# Substitutions in a nanobody against a Pseudomonas aeruginosa DUF6482 family protein

Target, the DUF6482 family protein: MNMQDLAGRVQAGHIDALHLVSLEGGIYVLEAQMGGRAYPVEDDLGQPVSLRSVEHARQVLRGLDRVPVSLVS

Starting nanobody, numbered sequentially along the chain: QVQLQESGGGLVQAGGSLRLSCAASGYTDSILYTGWYRQAPGKEREFVAAIYSGGSTLYADSVKGRFTISRDNAKNTVYLQMNSLKPEDTAVYYCAAREVTPGSRPYWGQGTQVTVSS

This is the structural model for those sequences.
């Protein structure tokens, strides 16, 4: 799902949590937990949103405060 | 339980190519992504590439343009095509797969050695 779809699903109460998944080497991807499954969060080009730090992730996730966010390795 | 078996490693001259394979067995319908990691002597393991079940891919900057990850669903196999190999690519390459289940840990293969001589 892209960031816009994620925001809409968060507002609808469909997202149980967001996971910031470490791929090691300072690379993180964002996964949405919905209906007992994980879904990659993607940009407008269909590429997984990749992040360089936890601080970068917090800025990207501003406005999605309704769901818990966890760091997962 | 998913089991992963890497193959295709070996010795190759700089500028050469290798194709690594990661064959999965067991229950694979729930795999979110399969990826490649590598670890050189004296260094920490690093991410190389991943392919998601939907077909999207992600690469480390150090391998973009040289390495291509792909999947053959009929064989439950993920490939890493490595072109323009450099001595710095010398490492043990590990296949890892993660299930769609929230909080699951990756399954890891045993690794295959890639050695790039100058």
């Amino acid at each position: 799902m892209n960031m816009q779809d994620l925001a809409g699903r968060v507002q609808a109460g469909h997202i149980d949590a967001l996971h910031l998944v470490s791929l090691e080497g300072g690379i993180y991807v964002l996964e949405a937990q919905m209906g007992g499954r994980a879904y990659p969060v993607e940009d407008d080009l269909g590429q997984p949103v990749s992040l360089r730090s936890v601080e970068h992730a917090r800025q990207v996730l501003r406005g999605l405060d309704r769901v818990p966010v966890s760091l997962v390795s | 339980q998913v089991q992963l078996q890497e193959s295709g490693g070996g010795l190759v001259q700089a500028g050469g190519s290798l194709r690594l394979s990661c064959a999965a067995s067991g229950y694979t319908d729930s795999i979110l992504y399969t990826g490649w990691y590598r670890q050189a002597p004296g260094k920490e393991r690093e991410f190389v590439a991943a392919i998601y079940s939907g077909g999207s891919t992600l690469y480390a900057d150090s391998v973009k343009g040289r390495f291509t990850i792909s999947r053959d669903n009929a064989k439950n196999t993920v490939y890493l095509q490595m072109n323009s190999l450099k001595p710095e690519d010398t490492a043990v390459y590990y296949c890892a797969a993660r299930e769609v289940t929230p909080g699951s840990r990756p399954y890891w293969g045993q690794g295959t050695q890639v050695t790039v001589s100058s």

Every structure and binding outcome described here was predicted by computer, and none was measured.

1. The first mutant carried L58D/P102H, and the predicted outcome was a large decline in binding. In the starting binder, L58 had rested against target S50, and P102 against target Q33, G36 and R37. The mutant could not be placed reliably on the target. Either the new charge or the loss of rigid proline may have been responsible. The starting design remained the reference, the best design so far and the parent of the next mutant.

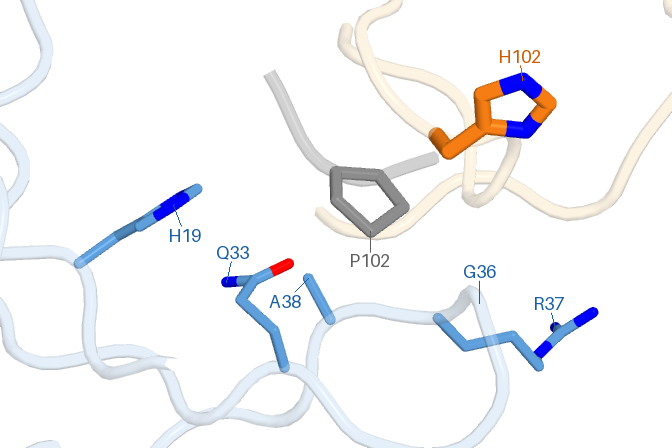
P102H laid onto the earlier pose near target H19, Q33, G36, R37 and A38, with the old side chain gray, the new one orange and the target's residues blue. The close-ups each come from a single predicted structure, whose polar contacts are dashed; only those that persist from model to model count as bonds in the text.

2. With S56L/G103I, binding was expected to stay about level with the reference. Binder S56 had touched target P48, and leucine also reached P40 and E42, while I103 only grazed target H19. These gains may have been offset as binder L58 left target S50 and binder P102 left target R37. Neither substitution was kept.

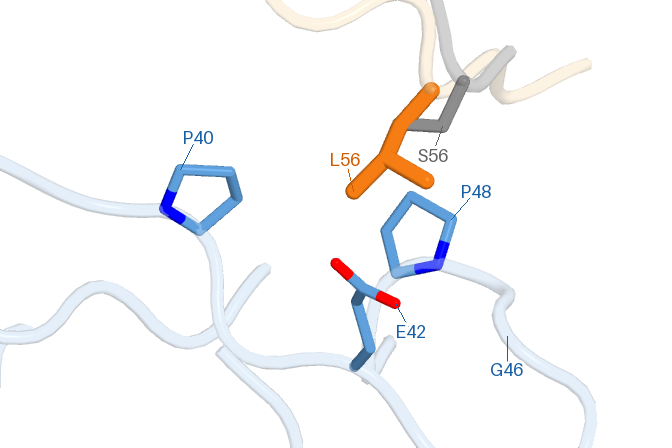
S56L beside target P40, E42, G46 and P48.

3. The S56K/P102G mutant looked like a wash in the prediction. K56 lay against target G46 and P48, but G102 only brushed the area where proline had sat. Binder Y33 and T57 gained contacts, while binder D61 lost its salt bridge to target R52 and binder V100 left target R37. The changes apparently balanced, and the reference stood.

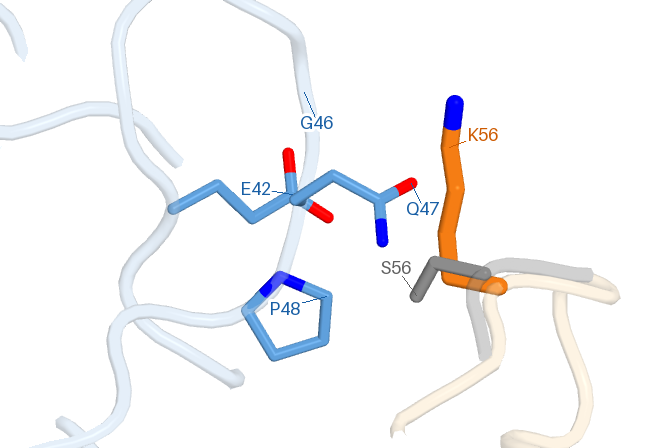
S56K beside target E42, G46, Q47 and P48.

4. Swapping in E99L/T101I gave a stronger predicted binder. Position 99 had no stable target contact before or after, and position 101 still only skimmed target G36. Binder Y33 newly settled against target L23, so the benefit may have been indirect, perhaps through the shape of the CDR3 loop, which held both substitutions. The pair was carried forward in the new reference.

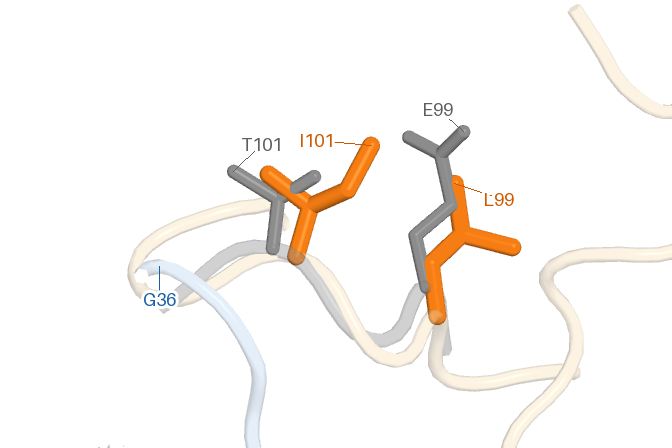
E99L and T101I with target G36.

5. R105G was introduced next, and the computed outcome was essentially no change. Neither arginine nor glycine engaged the target steadily from this CDR3 position. Binder P102 lost contact with target Q33 and G36 at no evident cost, suggesting that those contacts contributed little. The reference was retained.

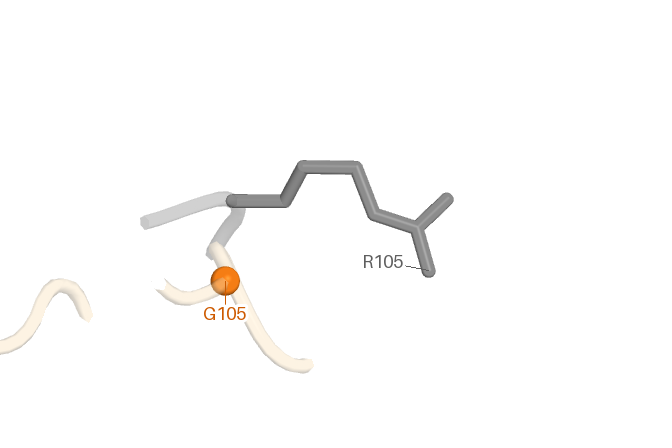
R105G, with no target residue close enough to be drawn.

6. For T28I/R105G, binding was expected to roughly match the reference. Position 28 in CDR1, like 105, made no lasting target contact with either side chain. Binder S56 gained a hydrogen bond to target E42, and binder P102 again parted from target Q33 and G36. The pair was not adopted.

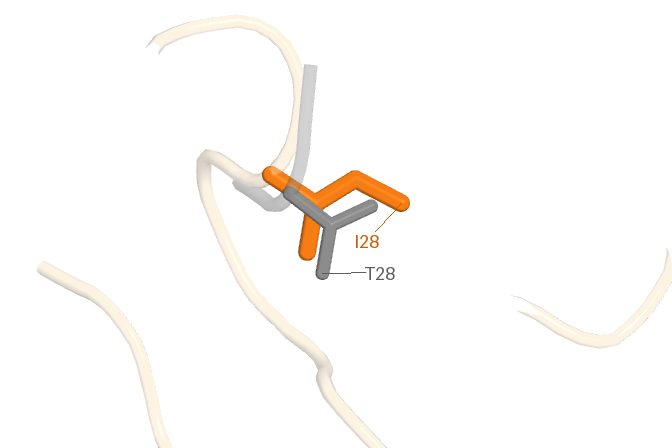
T28I, with no target residue near enough to show.

7. The T57V/L58I mutant looked about even with the reference in the model. In CDR2, V57 lightly touched target Q47 and P48, as threonine had, while I58 leaned on target P48 instead of S50. Framework residue Y37 of the binder gained a hydrogen bond to the target L23 backbone and contact with E24. These similarly sized replacements seemed tolerated but were not kept.

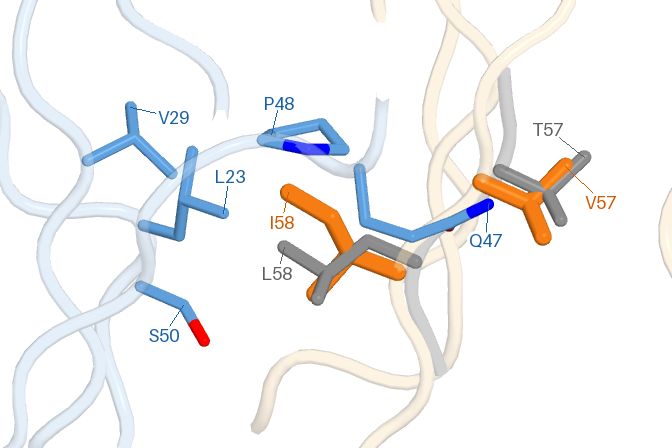
T57V and L58I among target L23, V29, Q47, P48 and S50.

8. Putting in T57S/V100A left predicted binding much like that of the reference, which stayed in place. S57 remained at the fringe of target Q47 and P48. A100 lost valine's contact with target R37 but kept the backbone-to-backbone hydrogen bond with target A38, which needs no particular side chain. New contacts from binder L32 and Y37 may have compensated.

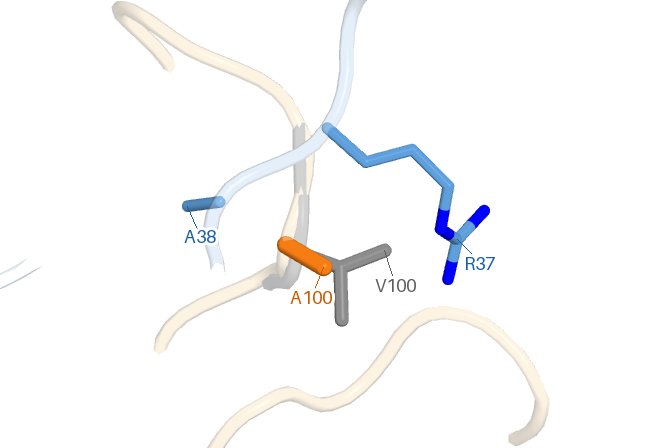
V100A beside target R37 and A38.

9. The binder received S56Y/V100I, and the predicted result was a steep decline. In the reference, S56 sat against target P48, and V100 against target R37 while bonding to A38. No dependable pose emerged for the mutant. Both side chains grew, so crowding was possible, although leucine and lysine had fitted at 56. The mutant was discarded.

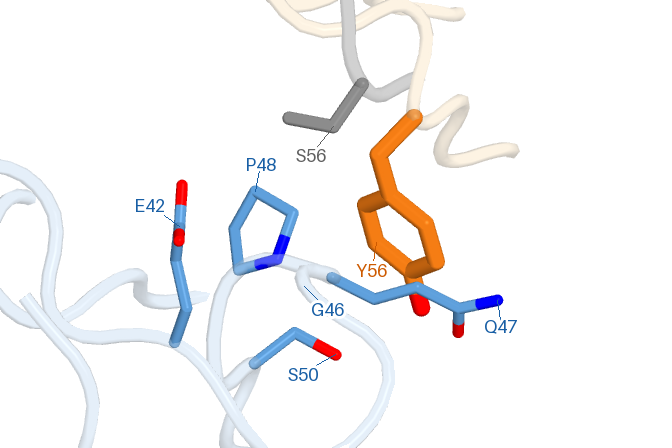
S56Y with target E42, G46, Q47, P48 and S50.

10. With Y52L/P102L, binding was expected to decrease relative to the reference. L52 still met target P40 and P48, but L102 retained only target Q33, and binder V100 lost target R37. Aromatic rings stack well on prolines, so leucine at 52 may have been a poorer partner, though its effect could not be separated from that of P102L. Both were dropped.

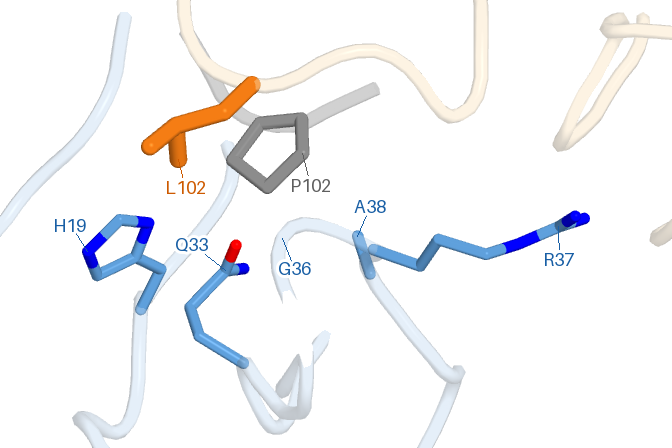
P102L near target H19, Q33, G36, R37 and A38.

11. The T28I/Y33F mutant looked like a large improvement in the prediction and became the reference. I28 made no stable contact, and F33 lay against target L23 as tyrosine had. Binder Y52 gained packing and a hydrogen bond with target E31, and binder L32 met target A38, although contacts with target I27 and S50 were lost. Since T28I had done little in mutant 6, the likelier cause was the removal of a hydroxyl near a hydrophobic patch.

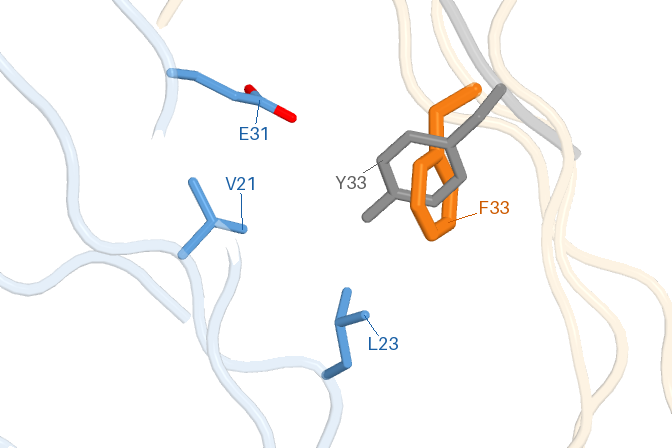
Y33F beside target V21, L23 and E31.

12. Swapping in L32V produced a much weaker predicted binder. Valine in this CDR1 position still touched target A38, and binder Y37 even gained contact with target E24, so the contacts did not explain the drop. A shorter, beta-branched side chain might have filled the space less well or altered the loop. L32 was retained.

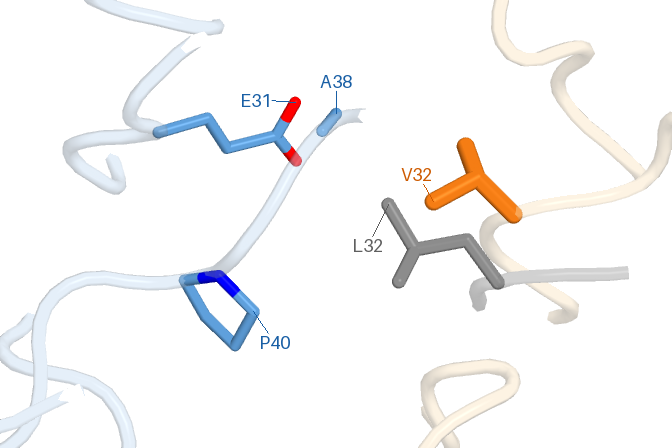
L32V beside target E31, A38 and P40.

13. The next change was Y52R/S56T, and the computed outcome was a sharp decline. Binder Y52 had hydrogen-bonded to target E31 while lying against P40 and P48, and binder S56 had bonded to target E42. The mutant had no trustworthy placement. Arginine might seem suited to nearby glutamates, but it may have been unable to replace the ring, and threonine could also have contributed. The reference stood.

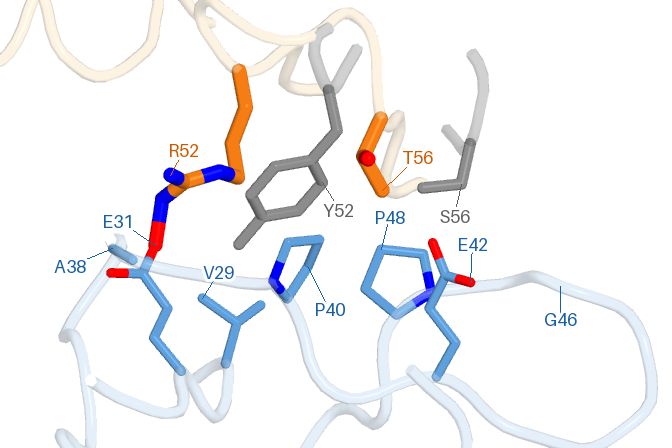
Y52R and S56T among target V29, E31, A38, P40, E42, G46 and P48.

14. Once F33Y/S56N was introduced, binding was expected to fall far below the reference. N56 kept serine's contacts and added a hydrogen bond to the target G46 backbone, while Y33 still met target L23. However, binder Y52 lost target E31 and binder L32 lost target A38. This mirrored mutant 11 and pointed to the restored hydroxyl, without clearing N56. Neither substitution was kept.

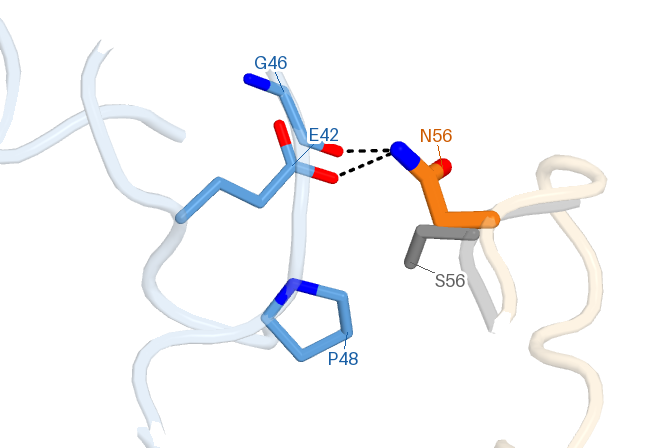
S56N beside target E42, G46 and P48.

15. The F33L mutant looked like an improvement in the model. Leucine only grazed target L23, where phenylalanine had rested, but binder Y37 now lay against target L23 and E24 and hydrogen-bonded to the L23 backbone. The smaller side chain may have let the framework settle closer. This mutant became the reference.

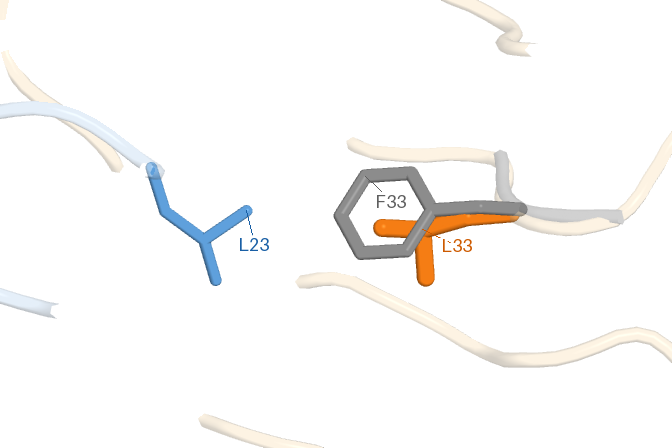
F33L beside target L23.

16. With R98F/V100G swapped in, the binder ended up far weaker in the prediction. The pose shifted: F98 met target L23 and S73 in place of arginine's salt bridge to target E31, and G100 bonded to the backbone of target S73 instead of A38. Binder Y52 also lost its hydrogen bond to target E31. Lost charge pairing, glycine's flexibility or both may have unseated CDR3. The mutant was set aside.

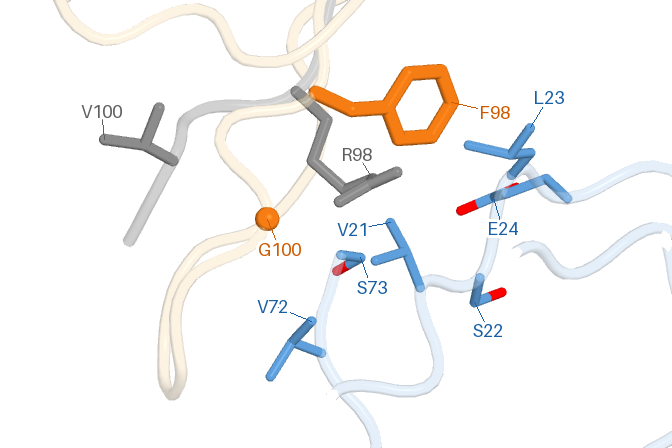
R98F and V100G, with the old binder laid onto the new pose, near target V21, S22, L23, E24, V72 and S73.

17. V100A/P102M was made in the binder, and the predicted outcome was little change. A100 again gave up target R37 while holding its backbone bond to A38. M102 lost target Q33 and R37 but stayed against G36 and formed a backbone hydrogen bond with it. Main-chain pairing seemed to matter more here than these side chains. The reference was unchanged.

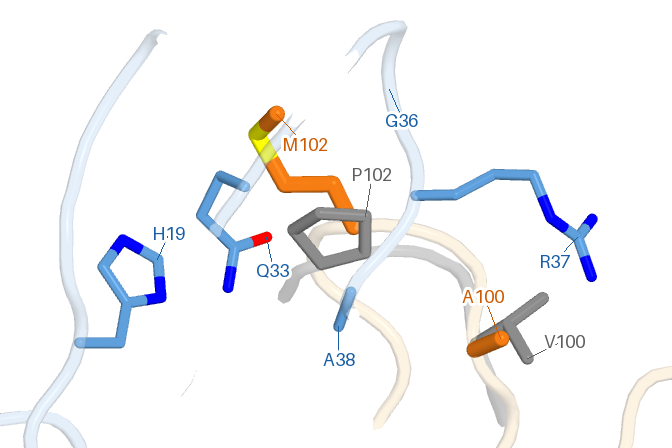
V100A and P102M near target H19, Q33, G36, R37 and A38.

18. For I28T/I101T, binding was expected to stay close to the reference. Position 28 remained without stable contact, and position 101 still only brushed target G36. Restoring both threonines at no clear cost suggested that Y33F and E99L had mattered more in their respective pairs. The reference kept both isoleucines.

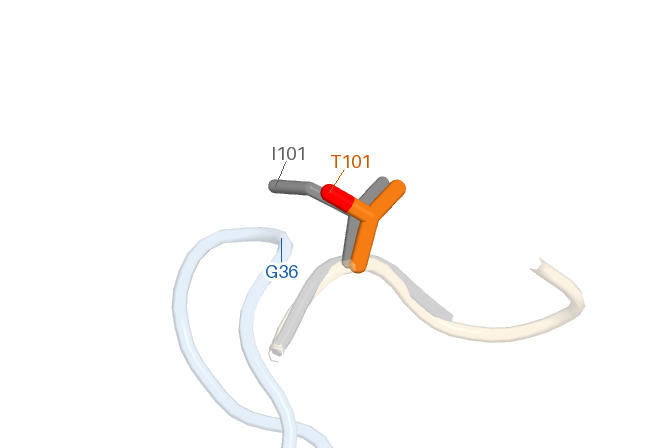
I101T with target G36.

The best design overall was mutant 15, which carried T28I/Y33L/E99L/T101I and was predicted to bind far better than the start, with a confidently modelled interface.

Final sequence: QVQLQESGGGLVQAGGSLRLSCAASGYIDSILLTGWYRQAPGKEREFVAAIYSGGSTLYADSVKGRFTISRDNAKNTVYLQMNSLKPEDTAVYYCAARLVIPGSRPYWGQGTQVTVSS

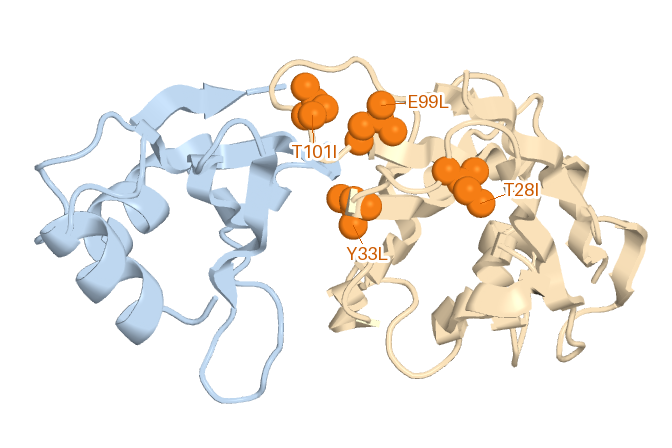
The whole final complex, with the target pale blue, the binder pale orange and the side chains that differ from the start as orange spheres.

The predictions favored a binder that covered target L23 with Y37, F47 and L58, alongside a nonpolar residue at 33, where leucine did best and tyrosine apparently worst. They preferred leucine to valine at binder position 32, against target A38. Target E31 was met by a salt bridge from binder R98 and a hydrogen bond from binder Y52, which also lay against target P40 and P48. Binder R45 and D61 paired with target E24 and R52, respectively, but were never varied.

At binder position 56, a small polar serine sufficed to bond with target E42. At 100, valine or alanine preserved backbone pairing with target A38, and leucine at 99 seemed to help without steady target contact. The predictions argued against L32V, and against the pairs that replaced Y52 or R98, restored Y33, put aspartate at 58, or combined tyrosine at 56 with isoleucine at 100, although none of those pairs isolated a single cause.